Fitting a Minibinder to a Putative Amidophosphoribosyltransferase

The surface to be covered is a largely hydrophobic helical stretch, edged with charged side chains and adjoined by loops, on a putative amidophosphoribosyltransferase from Lewinellaceae. A 68-residue minibinder meets it with three helices, their connecting loops and a tail. All structures and changes in binding described here come from computation on predicted interfaces, and none is measured.

The target sequence, which may be one domain of the protein, is: MEVKIACPKCDWEPDGHKHWICDNCSTVFDTFETTGICPSCKKQFKDTECISCTKLSPHLDWYRNLDDWLMEQLAKIRERILADTE

The starting binder is: MSIKDIILSILIRFVDKTHLKILGIKLLKILKRKKKEAKQFFDSDEDYDEFIEEFEEYVKENNEDYNQ

This is the structural model for those sequences.
Amino acid sequence: MEVKIACPKCDWEPDGHKHWICDNCSTVFDTFETTGICPSCKKQFKDTECISCTKLSPHLDWYRNLDDWLMEQLAKIRERILADTE
Amino acid sequence: MSIKDIILSILIRFVDKTHLKILGIKLLKILKRKKKEAKQFFDSDEDYDEFIEEFEEYVKENNEDYNQ
Repeated sequence: MEVKIACPKCDWEPDGHKHWICDNCSTVFDTFETTGICPSCKKQFKDTECISCTKLSPHLDWYRNLDDWLMEQLAKIRERILADTE
Repeated sequence: MSIKDIILSILIRFVDKTHLKILGIKLLKILKRKKKEAKQFFDSDEDYDEFIEEFEEYVKENNEDYNQ
């Protein structure tokens, strides 16, 4: 399973364009390129506004499927190690 | 190299490769929230505890500015 970036409330997926404006320095940026950090003043934004539903959600909640991805990785690593110890 | 060392290496590499250092924070929360599920892939509770300690240290070092 792959990690997916989508609004946690409406499932809108970022399109790679700069939709977010820093409230400290007015820089327009793609918050998913910079992980919630203004590229100019380096202010860290813990929440991200969805342009589709206009709701604010924690930036980390946009990274979907991490639970399943992580358990899958752990299982794959263990299977590989067990196969090597034959 | 033990399973905990291999798991740690892969997770650190994933976080570094994505340039999304704050993802380490979320991965750590998932590991702690789903401790019973995660522990089944480690050889012992002690290995899990050591892994968490090392991964948490990595996350703190790479996200010192996040909670200032």

The binder's first helix lies along the target from W69 to I81, and its second covers target L60, Y63, L66, D67 and L70. Its third helix meets target L74, A75 and R78, while its tail reaches target Q44 and K46. Each candidate is made from the best design so far, called the template, and compared with it. Mutated positions always belong to the binder.

Candidate 1 carries I to V at position 3 and L to I at position 27, and compared with the starting template it produces much tighter predicted binding. In the first helix, the shorter V3 keeps target I81 but lets go of R78. In the second, residue 27 stays against target L66 and trades W69 for L70. Isoleucine branches closer to the backbone than leucine and may fit better between these target leucines, although neither mutation is tested alone. Both are carried forward in the new template.

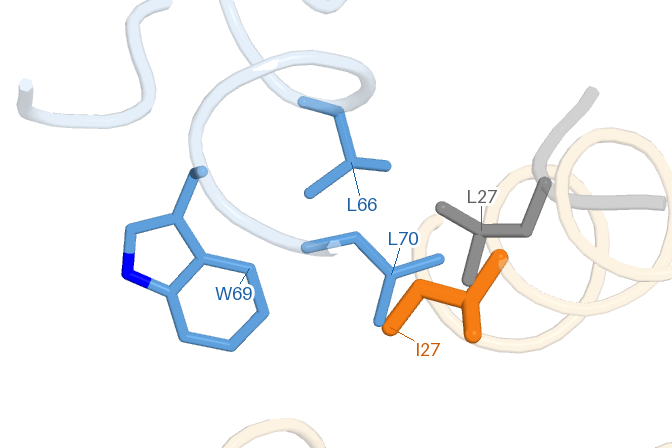
L to I at position 27 is shown with the old side chain gray, the new one orange, and target L66, W69 and L70 blue. The close-ups each come from a single predicted structure, whose polar contacts are dashed; the description keeps to bonds found in a majority of the models.

Candidate 2, with L to F at position 11 and I to V at position 27, behaves in the model as a severely compromised binder. Residue 11, in the first helix, moves from target W69 and L70 to L70 and L74, while V27 no longer reaches target L66. A bulkier ring at one site apparently cannot make up for a shorter side chain at the other.

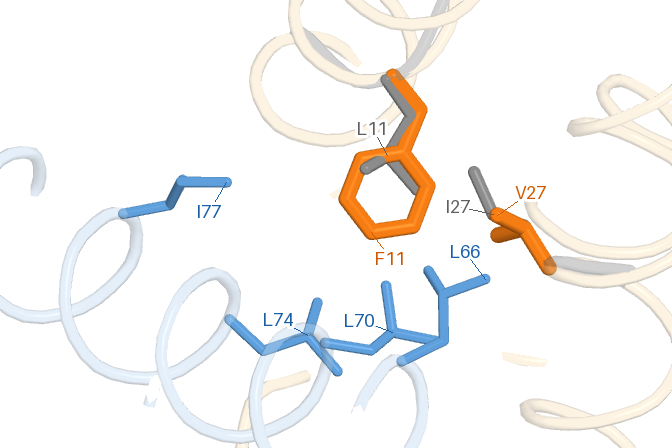
L to F at position 11 and I to V at position 27 appear by target L66, L70, L74 and I77, with the old binder overlaid on the new pose.

With I to T at position 7 and L to R at position 11 installed, candidate 3 is expected to prove a far inferior binder. Binder I7 rests on target L74 and I77, and L11 on target W69 and L70. Neither replacement keeps a stable contact, and the binder shifts position. A hydroxyl and a positive charge probably suit this oily face poorly.

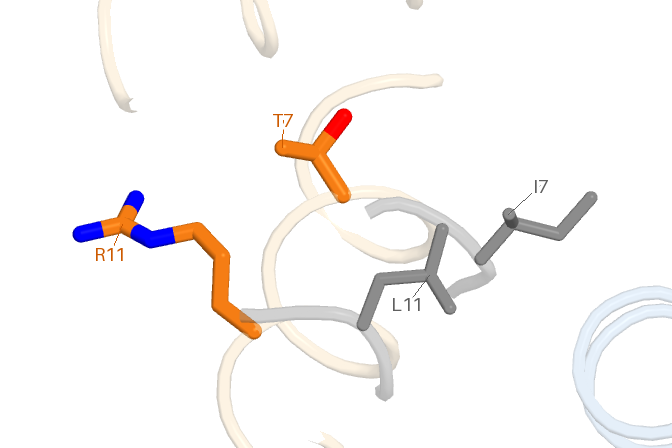
I to T at position 7 and L to R at position 11 are shown with the old binder overlaid on the new pose.

Swapped into the template as candidate 4, I to N at position 30 and F to M at position 41 greatly impair predicted binding. In the template, I30 lies against target L66, D67 and L70, and F41 covers target L74 and A75. The variant cannot be placed reliably, so lost hydrophobic packing from the second and third helices is only a plausible explanation.

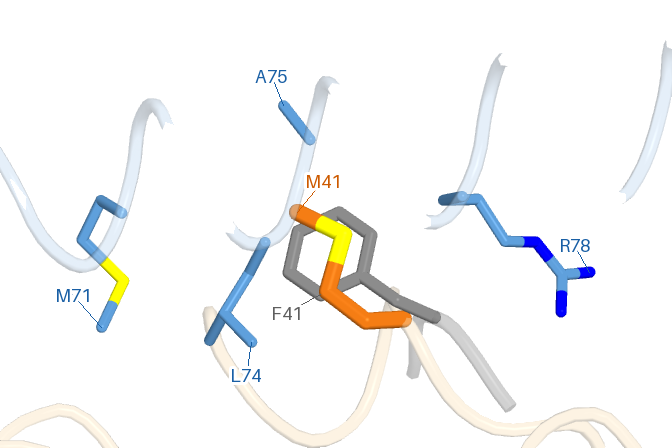
F to M at position 41 is shown with target M71, L74, A75 and R78.

With I to Y at position 27 and K to Y at position 34, the modelled hold of candidate 5 loosens sharply. The template's I27 sits against target L66 and L70, and its loop residue K34 touches target M71. No dependable arrangement emerges for the variant, perhaps because the tyrosine rings need more room than these sites offer.

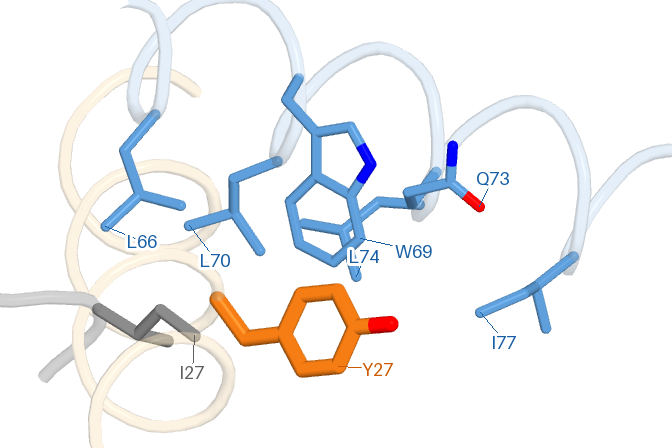
I to Y at position 27 is overlaid on the earlier pose, near target L66, W69 and L70.

Candidate 6 introduces A to E at position 38 and N to Y at position 67, producing much looser predicted binding than the template. In the third helix, A38 only grazes target M71 and L74, whereas E38 presses against them, presumably at a cost for bringing charge beside nonpolar groups. In the tail, Y67 loses the backbone hydrogen bond that N67 makes to target Q44. The salt bridge from binder R33 to target D67 also disappears.

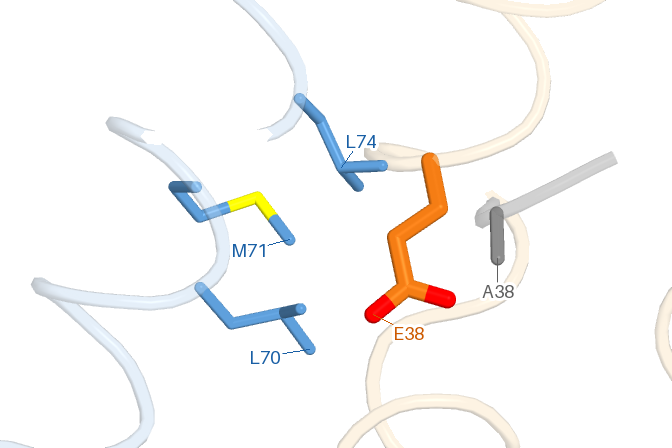
A to E at position 38 is shown with target L70, M71 and L74.

Candidate 7, combining I to Y at position 27 with I to N at position 30, behaves as a badly compromised binder in the prediction. Both template isoleucines cover target L66 and L70, and the variant has no trustworthy pose. Each mutation has now fared poorly with different partners, which suggests, without isolating either, that this patch prefers aliphatic side chains.

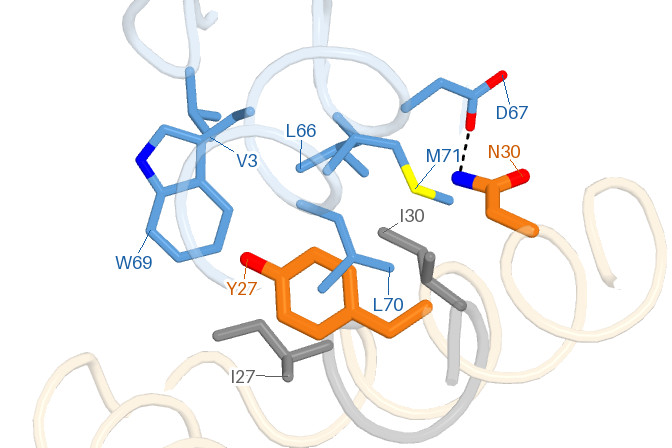
I to Y at position 27 and I to N at position 30 appear near target L66, D67, W69 and L70.

With I to E at position 6 and I to V at position 7 installed, candidate 8 is predicted to prove a superior binder. Where I6 touches only target I81, E6 lies along I77 and I81 and forms a salt bridge with target R80. Glutamate seems suited to this edge, since its methylene groups can cover hydrophobic surface while its tip meets the arginine. V7 preserves the contacts with target L74 and I77, and binder F42 now reaches L74 too. The gain belongs to the pair, and both mutations join the template.

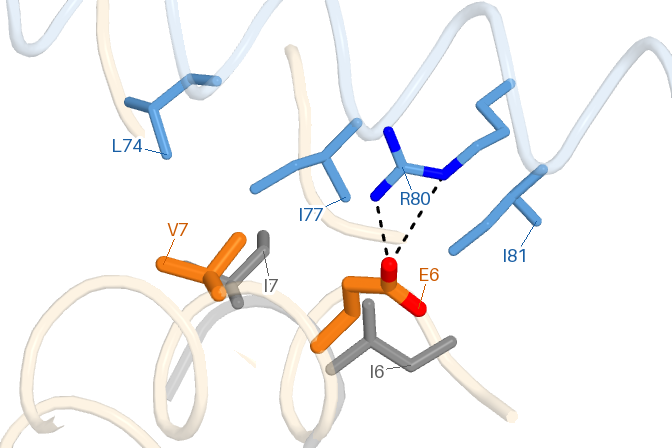
I to E at position 6 and I to V at position 7 appear with target L74, I77, R80 and I81.

Introduced into this template as candidate 9, V to F at position 7 and I to L at position 10 strongly impair computed binding. F7 keeps target L74 and I77 and adds L70, while L10 leaves target I77 for W69 and Q73. Binder L11 meanwhile loses target W69 and L70, so the new side chains may be displacing a well-seated neighbor.

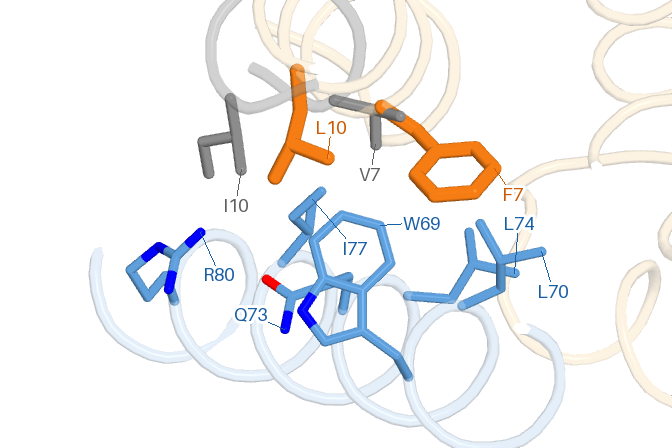
V to F at position 7 and I to L at position 10 appear with target W69, L70, Q73, L74 and I77.

With V to K at position 3 and L to R at position 20, the predicted hold of candidate 10 loosens greatly. K3 still touches target I81. Loop residue 20 leaves target I5 for T35 and Y63 and hydrogen-bonds to the backbone of target F32. That bond apparently fails to offset the losses, which include the salt bridge from binder D43 to target R78.

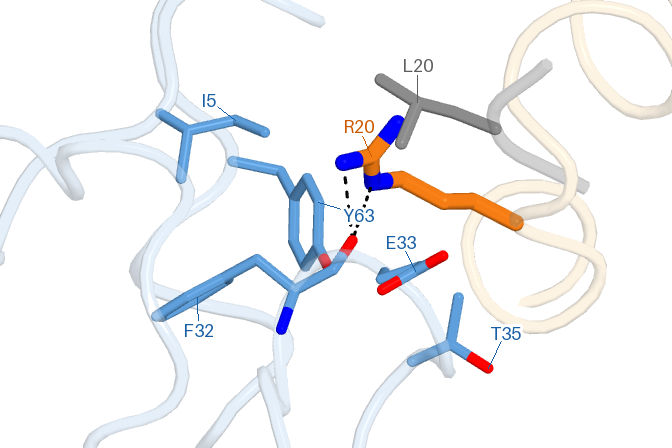
L to R at position 20 is shown with target I5, F32, T35 and Y63.

Candidate 11 carries I to G at position 22 and D to Y at position 65, and produces far looser modelled binding than the template. I22, in the second helix, covers target T35, L60 and Y63; glycine, lacking a side chain, instead makes backbone hydrogen bonds with target F32 and E33. Tail residue 65 goes from skimming target I37, K42 and Q44 to resting on T34 and P39. Binder K26 loses its hydrogen bonds to the backbone of target L60 and Y63, suggesting that the second helix is unseated.

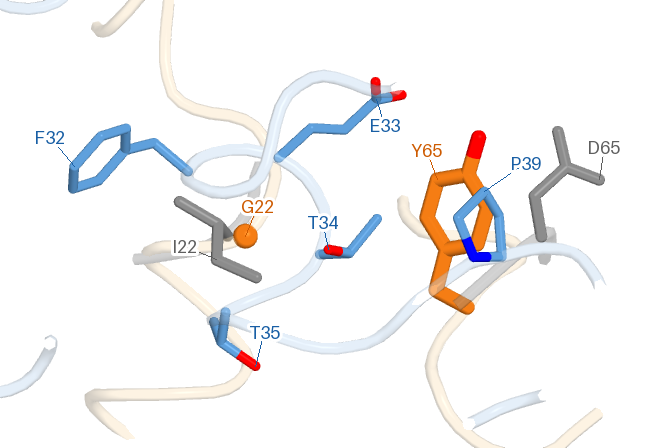
I to G at position 22 and D to Y at position 65 appear by target F32, E33, T34 and P39, with the old binder overlaid on the new pose.

Candidate 12, with E to N at position 6 and K to R at position 26, behaves in the model as a much weakened binder. Neutral N6 retains target I77 and I81 but loses the salt bridge to R80. R26 keeps target L66 and pairs with D61, giving up the hydrogen bonds to the backbone of target L60 and Y63. Lysine's compact charged tip may fit that site in a way arginine's broad one cannot.

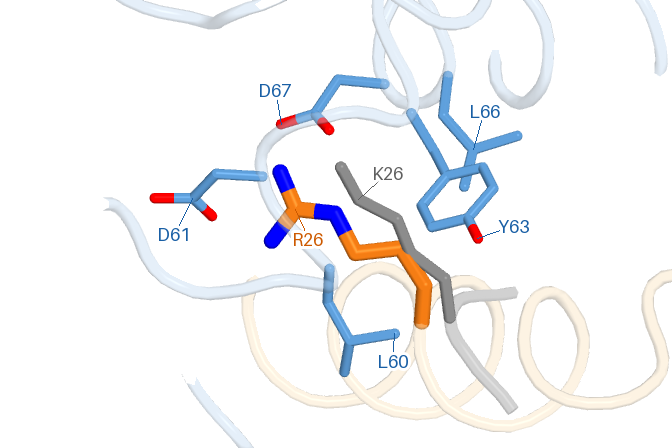
K to R at position 26 is shown with target L60, D61, Y63 and L66.

With D to S at position 65 and Y to Q at position 66 installed, candidate 13 is expected to be a far inferior binder. In the template, D65 only brushes the target, while Y66 lies on target I37 and Q44. Neither replacement holds a lasting contact, and binder I22 loses target T35 and Y63. The aromatic ring may help moor the tail.

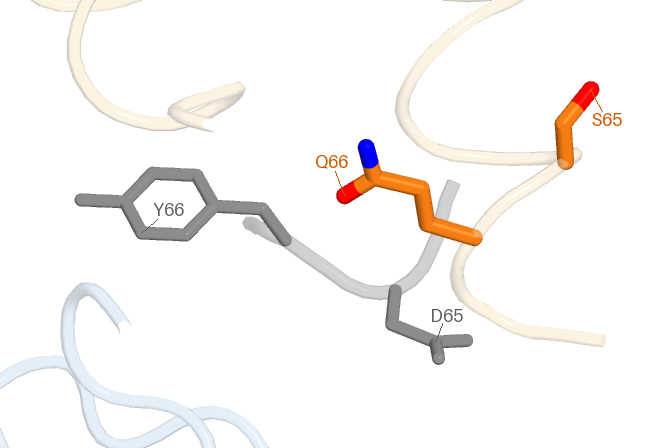
D to S at position 65 and Y to Q at position 66 are shown with the old binder overlaid on the new pose.

Swapped into the template as candidate 14, I to L at position 10 and D to Y at position 65 impair predicted binding. L10 keeps target I77 and adds W69 and Q73, while residue 65 stays peripheral, just grazing target I37. Binder L20 loses target I5, but the contacts do not clearly explain the decline.

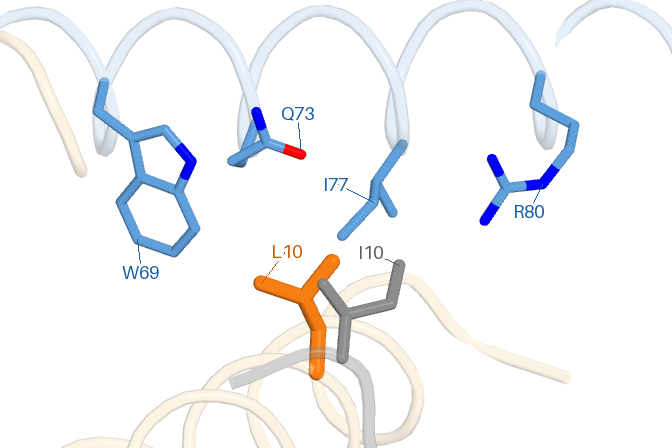
I to L at position 10 is shown with target W69, Q73, I77 and R80.

With F to E at position 14 and F to W at position 42, the computed hold of candidate 15 loosens drastically. The template's F14, in the first helix, nestles against target V3, L66 and W69, and its loop residue F42 meets target L74. The variant's placement is uncertain; charge in a hydrophobic cluster, an oversized ring or both could be responsible.

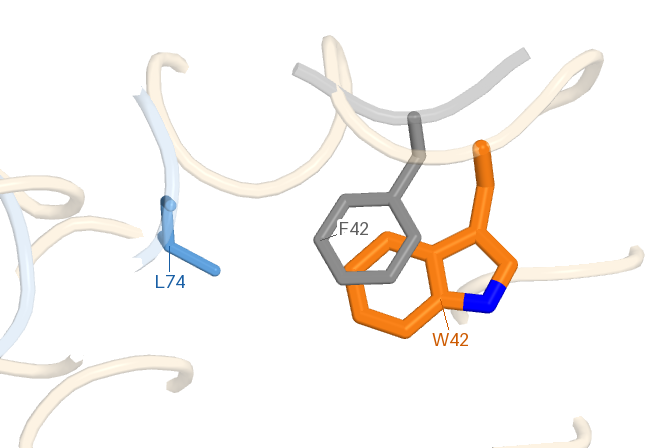
F to W at position 42 is overlaid on the earlier pose, beside target L74.

Candidate 16 pairs L to P at position 20 with K to Q at position 29, producing much looser predicted binding than the template. Before mutation, L20 touches target I5 and K29, in the second helix, touches target L60. Proline could restrict the loop leading into that helix, but the model gives no reliable pose in which to check this.

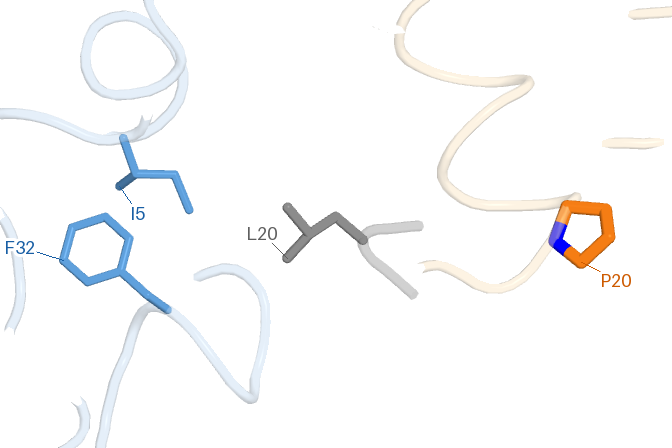
L to P at position 20 is overlaid on the earlier pose, near target I5 and F32.

Candidate 17, with L to M at position 20 and F to Q at position 41, behaves as a severely compromised binder in the prediction. M20 keeps target I5 and adds T35 and Y63. Q41 keeps target L74, A75 and R78 and adds a backbone hydrogen bond to R78. These contacts do not explain the result, though glutamine may cover the patch less well than a ring. Elsewhere, binder K29 loses target L60 and binder N67 its bond to target Q44.

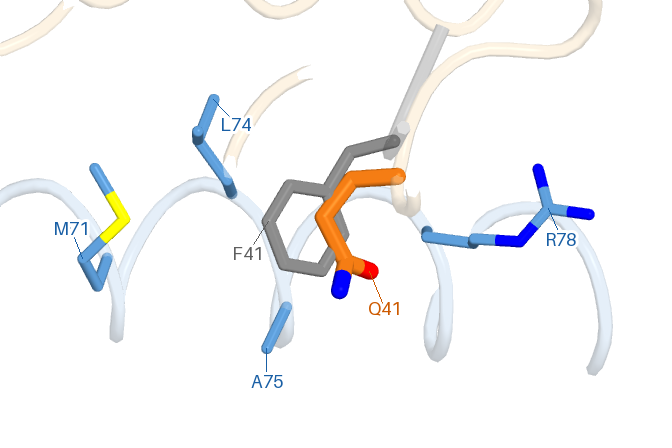
F to Q at position 41 is shown with target M71, L74, A75 and R78.

With E to L at position 6 and K to F at position 29 installed, candidate 18 is predicted to prove a far poorer binder. L6 still covers target I77 and I81 but cannot form the salt bridge to R80. Residue 29 loses target L60, and binder K26 no longer rests against it either. Added hydrophobicity seems a poor substitute for these charged residues.

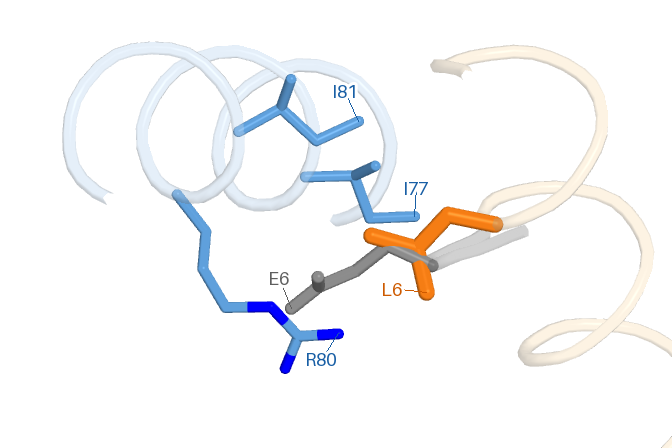
E to L at position 6 is shown with target I77, R80 and I81.

Placed in the template as candidate 19, F to I at position 14 and N to D at position 67 greatly impair modelled binding. I14 retains target W69 but loses target V3 and L66, probably because it lacks the ring's reach, and binder L11 slips off W69. The backbone hydrogen bond of residue 67 moves from target Q44 to K46.

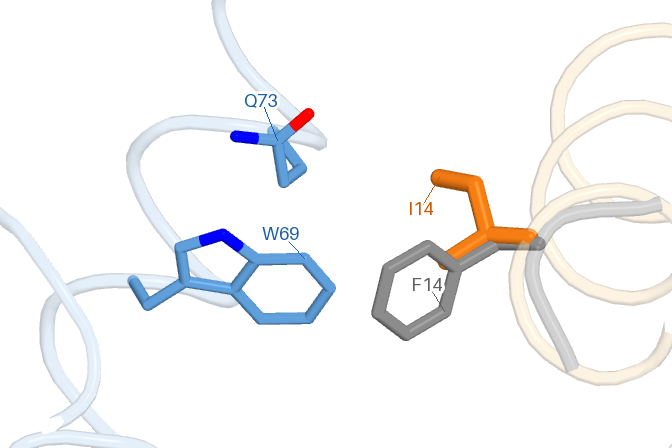
F to I at position 14 appears by target W69 and Q73, with the old binder overlaid on the new pose.

The best design overall is candidate 8, which has a confidently modelled interface and is predicted to bind far better than the start. It carries I to V at position 3, I to E at position 6, I to V at position 7 and L to I at position 27.

Its sequence is: MSVKDEVLSILIRFVDKTHLKILGIKILKILKRKKKEAKQFFDSDEDYDEFIEEFEEYVKENNEDYNQ

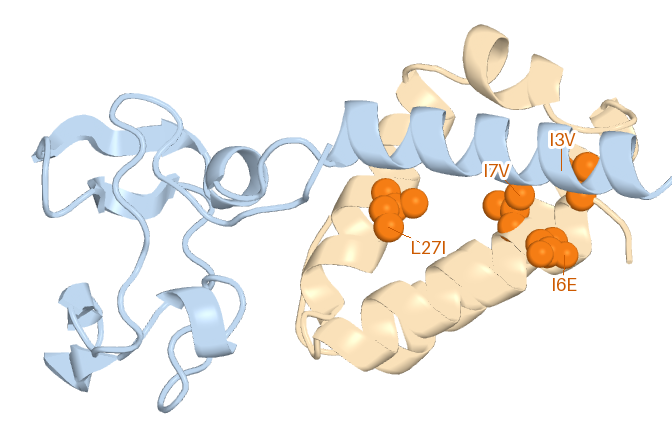
The final complex shows the target in pale blue and the binder in pale orange, with side chains that differ from the start as orange spheres.

Because mutations come in pairs, preferences at single positions remain inferences. The predictions favor a fitted hydrophobic face over target L66, W69, L70, L74, I77 and I81, built from aliphatic binder residues V3, V7, I10, L11, I27, I30 and L31 and phenylalanines at positions 14, 41 and 42. Beside it, they favor binder L20 on target I5, binder I22 and L23 around target Y63, and a tail whose Y66 and N67 meet the target near Q44.

At the rim, the predictions favor specific polar partners: binder E6 for target R80, binder K34 for target D67, and binder D43 for target R78. They also favor lysine at position 26 for the backbone of target L60 and Y63, with binder K29 alongside. They argue against polar or charged groups within the hydrophobic face, rings in place of its aliphatic residues, and proline at position 20 or glycine at position 22. For this target, a new contact is seldom a predicted gain when it comes at the expense of one already well placed.